Side-chain swaps in a minibinder against DNA polymerase III subunit chi

The target is DNA polymerase III subunit chi: MAQGIFYVLDGLDDDQQLSLFCDQIAQRWREQRSVRVWCRDQLQAEQLDEALWQQPVDAFVPHNIYGEGPPQGAPVEICWAGNDAPARRTAVVVNLMDELPPLQGVRLIIDRVPSAETERQQARERYKSYRSQRIELQTINAAELTSNSEK

The starting design is a minibinder of 93 residues: LEALKRKLRKFRRLLGQKEEEFPELIARLERRRRDLAEAIASGASGERIAEIARQVARLERSVERWKIGFAFTDIQIKALERLIAEEERRQRQ

A model of the two together, with the target as the first chain:
């Protein structure tokens, strides 16, 4: 059964949001799952690519931007709409775009609820679309997770 | 051609950083293994021993995952080296 998680981003600055997604990506790779990340644009993709070399601190996540690695692909691939990445069956999809990502073969979709109202409405539309595709959704307050990182 | 060479230099630099960090991960694992042995020898509570044992297991899994990271990065570097060699041959024709 396909599952989805929406992370509510209220209270997180840009660095905390980036760290959150690096943590989620690393976790799914540790679970031996392939991961495709759909970024808003090339700039965001390049930021995430660089961040994954550094974060999480104890991780060495094998990743690249689509097109920059071996033909068979990386366990974690980062792309954006203009990147010419084909829609590919991927077990875990992380969506950082305002639109829906390709969902073919997905078993886990990770998305977010931004704090800005316009982006919140777009997230609600994505939520409805995942529900209509029978994806079992949950919502997590990301701020609660960052309070635990002090340990 | 030049873009490919820049990317190869970047990956080699990043791999070198991970190679420097890996001994620190190994040292942390060895420290936790010693902590476990000491907790057992000193008669620490079962809960304390189990906690340390879980930390050791987590570090052991991290070490194995880093081996995968090294293997994949080696594949990335070899793919770039092949592309560069192919482009250099094409430019000679």
């Amino acid at each position: 059964m396909a599952q989805g998680i929406f992370y509510v981003l209220d209270g997180l600055d840009d660095d905390q949001q980036l760290s959150l997604f690096c943590d989620q990506i690393a976790q799914r790779w540790r679970e031996q799952r392939s991961v495709r990340v759909w970024c808003r644009d090339q700039l965001q993709a390049e930021q995430l690519d660089e961040a994954l070399w550094q974060q999480p601190v104890d991780a060495f996540v094998p990743h690249n931007i689509y097109g920059e690695g071996p033909p068979q692909g990386a366990p974690v691939e980062i792309c954006w709409a203009g990147n010419d990445a084909p829609a590919r069956r991927t077990a875990v999809v992380v969506n950082l775009m305002d639109e829906l990502p390709p969902l073919q073969g997905v078993r886990l979709i990770i998305d977010r609820v931004p704090s800005a109202e316009t982006e919140r409405q777009q997230a609600r539309e994505r939520y409805k679309s995942y529900r209509s595709q029978r994806i079992e959704l949950q919502t997590i307050n990301a701020a609660e997770l960052t309070s635990n990182s002090e340990k | 051609l030049e873009a490919l060479k820049r990317k190869l230099r970047k990956f080699r630099r990043l791999l070198g950083q991970k190679e420097e960090e890996f001994p620190e991960l190994i040292a942390r694992l060895e420290r936790r293994r010693r902590d476990l042995a000491e907790a057992i020898a000193s008669g620490a509570s079962g809960e304390r021993i189990a906690e340390i044992a879980r930390q050791v297991a987590r570090l052991e899994r991290s070490v194995e995952r880093w081996k995968i990271g090294f293997a994949f990065t080696d594949i990335q570097i070899k793919a770039l080296e092949r592309l560069i060699a192919e482009e250099e041959r094409r430019q000679r024709q």

All structures and outcomes described here are computed predictions rather than measurements, and real binding may differ.

What does T73D do to the starting design, our first reference? T73, on the binder's second helix, only grazes the target's W53 and F60. Predicted affinity decreases, so the reference stays. The mutant cannot be placed on the target with confidence, which leaves its contacts unknown, though a charged aspartate may be costly to shelter from water beside those aromatic rings.

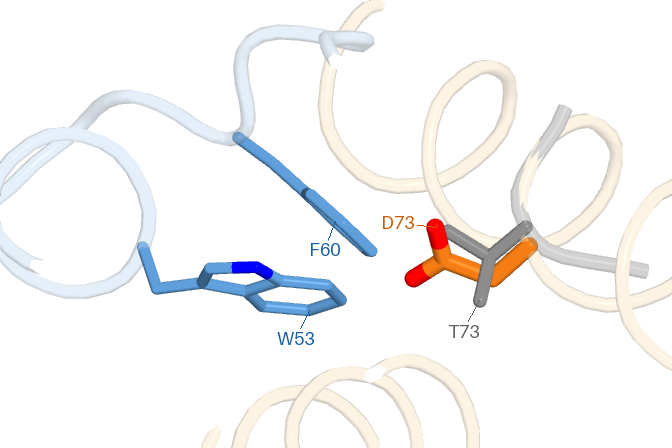
T73D, overlaid on the earlier design's pose near target W53 and F60, with the old side chain gray, the new one orange and target residues blue. Only one of the repeated predictions is pictured each time, with dashes for its possible hydrogen bonds; some don't hold up in repeat predictions, and the text doesn't count them.

Binder R65, on the same helix, rests against the target's W29 and the similarly charged R30. What follows from R65E? Predicted affinity increases greatly, and this mutant becomes the reference. The glutamate still lies against both residues and now forms a salt bridge with R30, while binder S62 gains a hydrogen bond to the backbone of target D58. Turning a repulsion into an attraction without losing the packing probably explains the size of the gain.

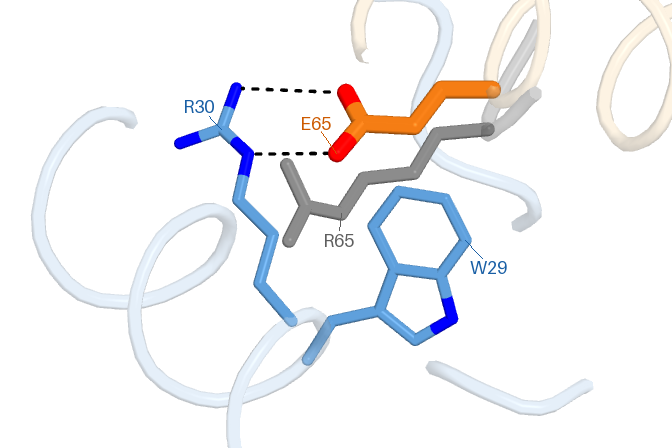
R65E beside the target's W29 and R30.

How about F70M, which replaces a second-helix ring that leans on F60 in a target loop? The swap is predicted to weaken binding and is left behind. Methionine still reaches F60, but binder K18 loses its hydrogen bond to the backbone of target A59, and binder F72 parts from target H63. A rigid ring may hold this region in place better than a flexible chain does.

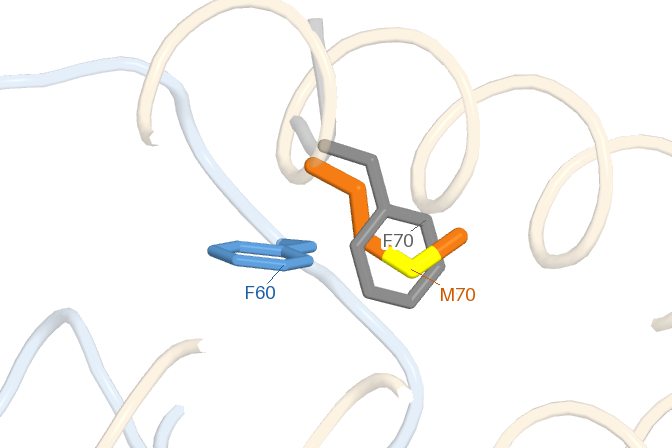
F70M next to target F60.

Binder W66, also on the second helix, covers the target loop at D58, A59 and F60 and hydrogen bonds to the D58 backbone. Where does W66Y take the design? It is predicted to stabilize the complex, and the reference now carries R65E+W66Y. Tyrosine covers the same residues without that hydrogen bond, and binder S62 settles against D58. The smaller ring perhaps lets the helix sit more snugly along the loop.

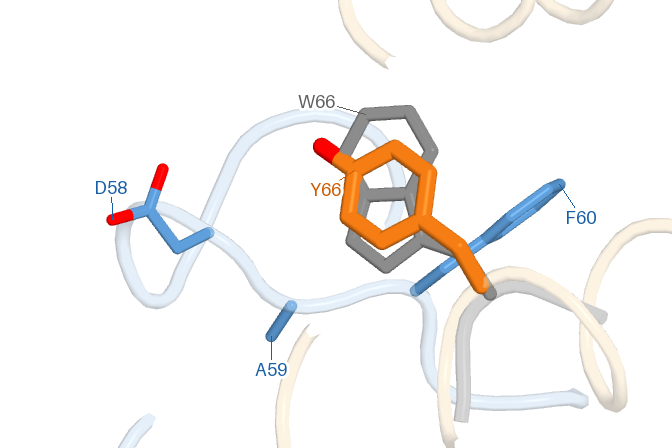
W66Y along the target's D58, A59 and F60.

Farther along that helix, binder F72 sits among the target's P62, H63, P70, A74 and P75. What should we expect of F72L? Predicted affinity decreases sharply, and the reference keeps its phenylalanine. Leucine reaches only P62, and binder I68 loses touch with target W29. Prolines stack well against flat aromatic faces, so this hollow probably needs the breadth and reach of a ring as well as a nonpolar surface.

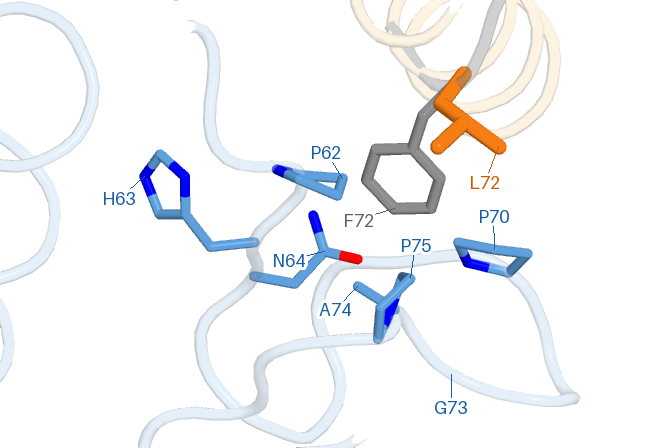
F72L among target residues including P62, H63, P70, A74 and P75.

What if Y66Q puts an amide where the binder's tyrosine meets target D58, A59 and F60? This mutant is predicted to destabilize the complex, so Y66 remains. Glutamine hydrogen bonds to the backbone of D58 and A59 but packs only against F60, while binder T73 comes to rest on target W53. The new bonds apparently do not repay the lost packing, perhaps because a flexible polar chain gives up both water and freedom to make them.

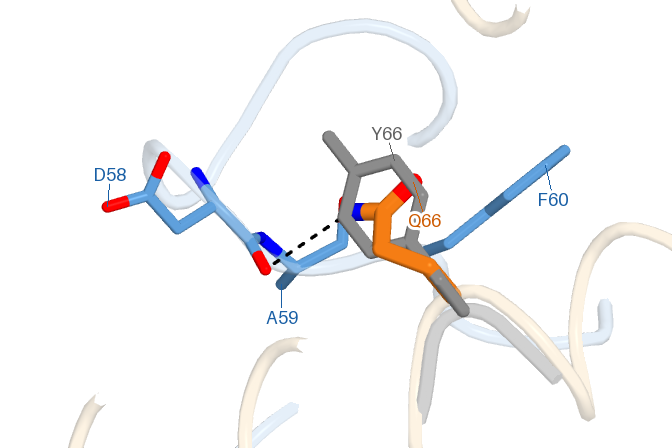
Y66Q with target residues D58, A59 and F60.

With tyrosine now at binder position 66, how does F70M fare, again replacing the ring that touches target F60? Predicted affinity decreases in this setting too, and F70 stays. Methionine keeps the F60 contact and binder T73 gains one with target W53, but binder L25 comes away from target D58. Since the surrounding changes differ between the two F70M mutants, the missing ring is the likelier common cause.

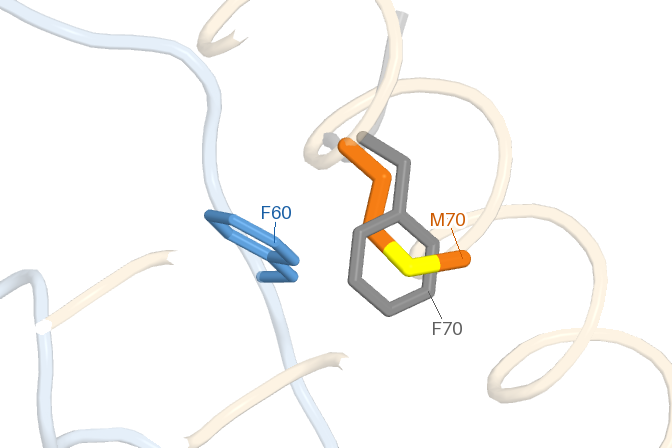
F70M in the Y66 background, beside target F60.

Binder S62, on the second helix, touches target D58 and hydrogen bonds to its backbone. What happens when S62A removes the hydroxyl? Predicted affinity is about the same, and the reference is retained. Alanine still touches D58, without the bond. That bond may be worth little on balance, since both partners can bond to water instead.

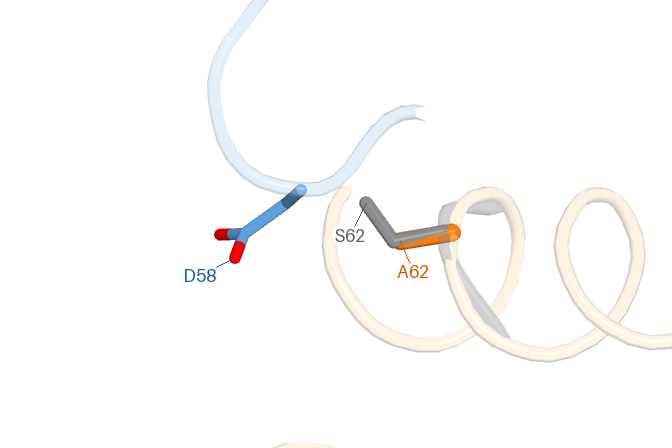
S62A next to target D58.

And I68H, which puts a more polar ring where the binder's second helix meets target W29? The predicted stability of the complex hardly moves, and the swap is not adopted. Histidine finds no lasting partner, binder E65 stops packing against target R30, and binder K18 gains contact with target W53. These changes may offset one another, or the isoleucine's contact may simply be a minor one.

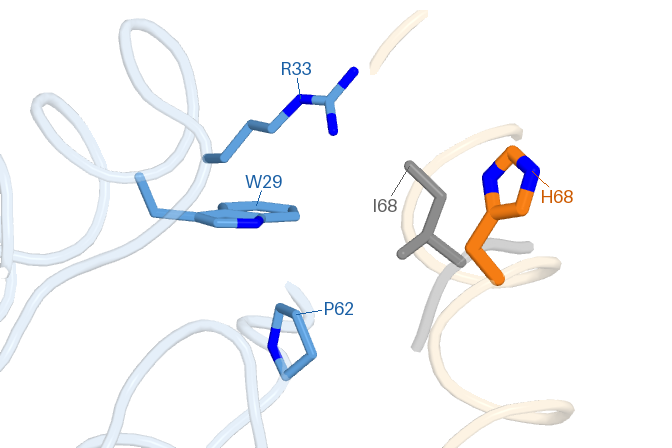
I68H near the target's W29, R33 and P62.

Binder F11, on the first helix, lies against target W53, while binder F72 occupies the hollow of target P62, H63, P70, A74 and P75. What comes of F11V+F72Y? The pair is predicted to strengthen binding, and both swaps join the reference. Valine still touches W53. Tyrosine keeps its neighbours apart from H63 and adds a hydrogen bond to target N64. Elsewhere, binder K7 gains a salt bridge with target D49, binder K18 and T73 close in on W53, and binder L25 leaves target D58. A ring that also offers a hydroxyl plausibly suits the hollow, and valine may make room around W53, but neither swap can be credited alone.

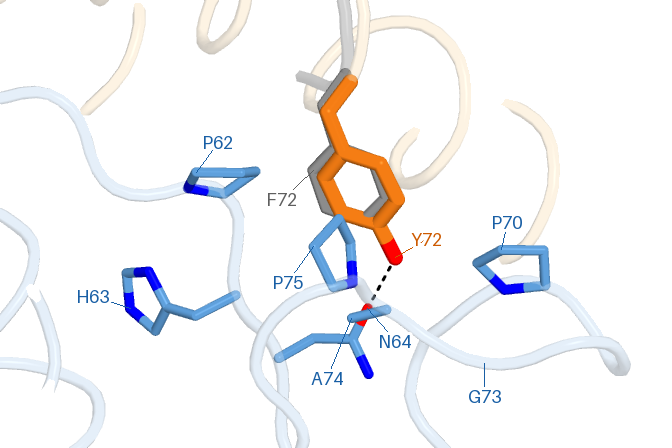
F72Y, from F11V+F72Y, among target residues including P62, N64, P70, A74 and P75.

How does this reference respond to Y66N, with a short amide replacing the ring over target D58, A59 and F60? Predicted binding is essentially unchanged, and tyrosine is kept. Asparagine touches F60 and hydrogen bonds to the D58 backbone, while binder S62 loses its own bond there and binder L25 returns to D58. A ring thus seems dispensable here. Asparagine may be cheaper to hold still than glutamine, although the two are compared with different references.

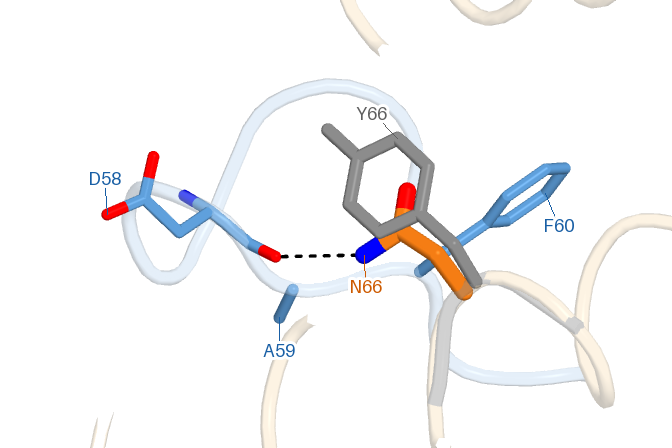
Y66N beside the target's D58, A59 and F60.

What does S62A do now that V11 and Y72 are present, with the serine still touching target D58 and bonding to its backbone? It leaves predicted affinity roughly level, so serine stays. As before, alanine preserves the contact and drops the bond, which supports the idea that this hydroxyl contributes little.

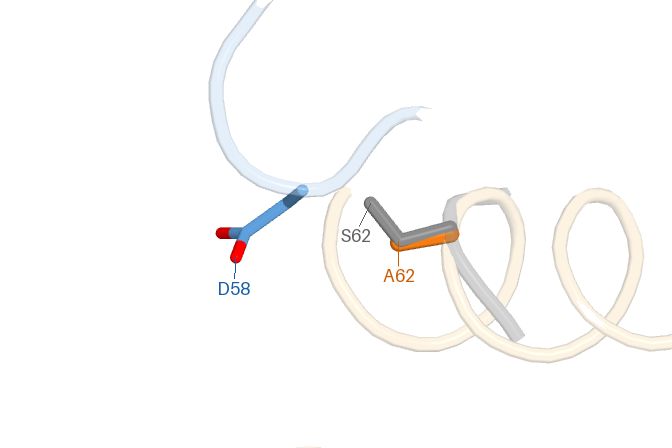
S62A in the V11 and Y72 background, beside target D58.

Toward the end of the second helix, binder L83 just brushes the target's G67 and G69. Does L83S make a difference? The complex is predicted to be about as stable as before, and the reference stands. Serine makes no persistent contact with the target, and the leucine probably has little to lose at this fringe of the interface.

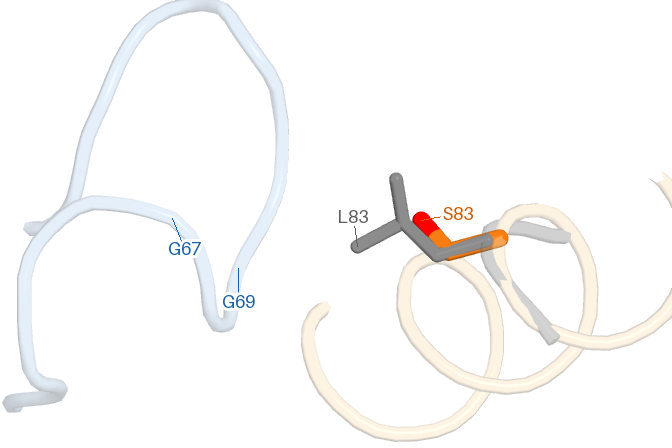
L83S near target G67 and G69.

Binder K18, on the first helix, lies along target W53 and F60 and hydrogen bonds to the backbone of W53 and A59. Binder Q76, on the second, touches target N64 and bonds to the backbone of target E68. What is the effect of K18A+Q76M? Together they are predicted to weaken binding, and neither is carried forward. Alanine retains only F60, methionine rests on W53 and N64, and the backbone bonds from both positions vanish. Losing those polar anchors is a likely cause, though the share of each swap is unknown.

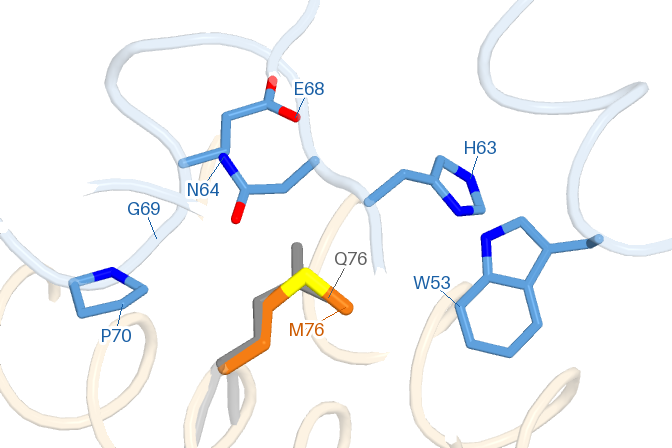
Q76M, from K18A+Q76M, with target residues including W53, N64 and E68.

Binder R61, on the second helix, has no regular partner on the target. What might R61T do? Predicted affinity shows no real change, and the arginine stays. Threonine has no partner either. Although target R30 is in the vicinity, the positive charge at binder position 61 seems too loosely engaged with it for its removal to matter.

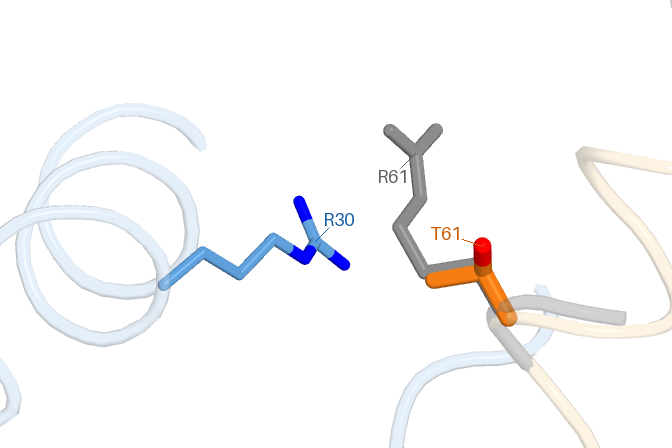
R61T with target R30.

What about the charge reversal R48E, at a second-helix position that holds no contact with the target? It is predicted neither to strengthen nor to weaken binding appreciably, and the reference is unaltered. The glutamate is also out of reach of the target, suggesting that a reversed charge needs a nearby partner to pay off.

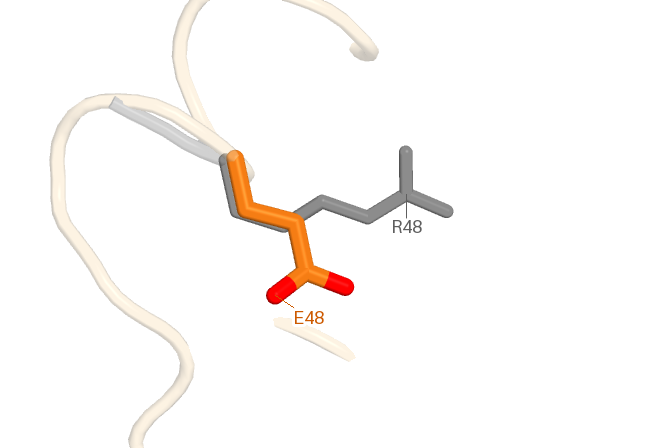
R48E, with no target residue near enough to be shown.

Binder Y66 covers target D58, A59 and F60, and binder A79, farther along the second helix, sits against target G69 and P70. How does Y66K+A79V turn out? The combination is predicted to destabilize the complex and is set aside. Lysine touches only F60, valine keeps the alanine's neighbours, and binder Q76 slips off target N64. Lysine supplies neither tyrosine's coverage nor asparagine's backbone bond, which may account for the decline, but crowding by valine could also contribute.

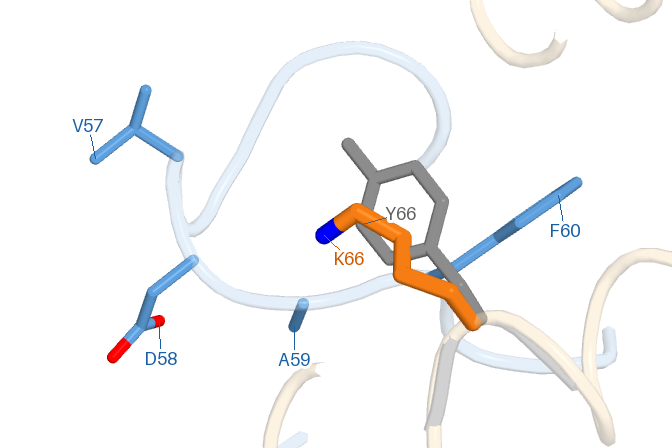
Y66K, from Y66K+A79V, beside target V57, D58, A59 and F60.

The best design overall carries F11V+R65E+W66Y+F72Y, with a confidently modelled interface and a predicted affinity far above that of the start: LEALKRKLRKVRRLLGQKEEEFPELIARLERRRRDLAEAIASGASGERIAEIARQVARLERSVEEYKIGFAYTDIQIKALERLIAEEERRQRQ

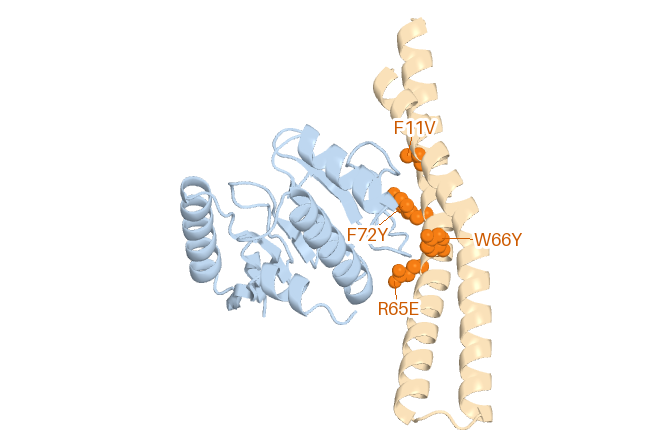
The whole final complex, with the target pale blue, the binder pale orange and the side chains that differ from the start as orange spheres.

What, then, does this target want from a binder? The predictions most strongly favor an acidic side chain at binder position 65, facing target R30, and an aromatic ring at binder position 72, in the hollow of target P62, P70, A74 and P75. Tyrosine there also bonds to target N64 and does best in a design that has valine at binder position 11. Along the target loop from D58 to F60, they favor phenylalanine at binder position 70 and tyrosine at 66, with asparagine a comparable alternative at the latter.

They also favor keeping binder K18 and Q76, which bond to the target's backbone, though these are only tested together. Binder K7, K10 and R28 pair with acidic target residues, and binder L14 rests on target W53, but no mutant probes their worth. Binder positions 48, 61, 62, 68 and 83 tolerate the swaps tried. On the binder, the predictions argue against arginine at 65, leucine at 72, methionine at 70, glutamine at 66, the pair Y66K+A79V, and an aspartate at 73 beside the target's W53 and F60.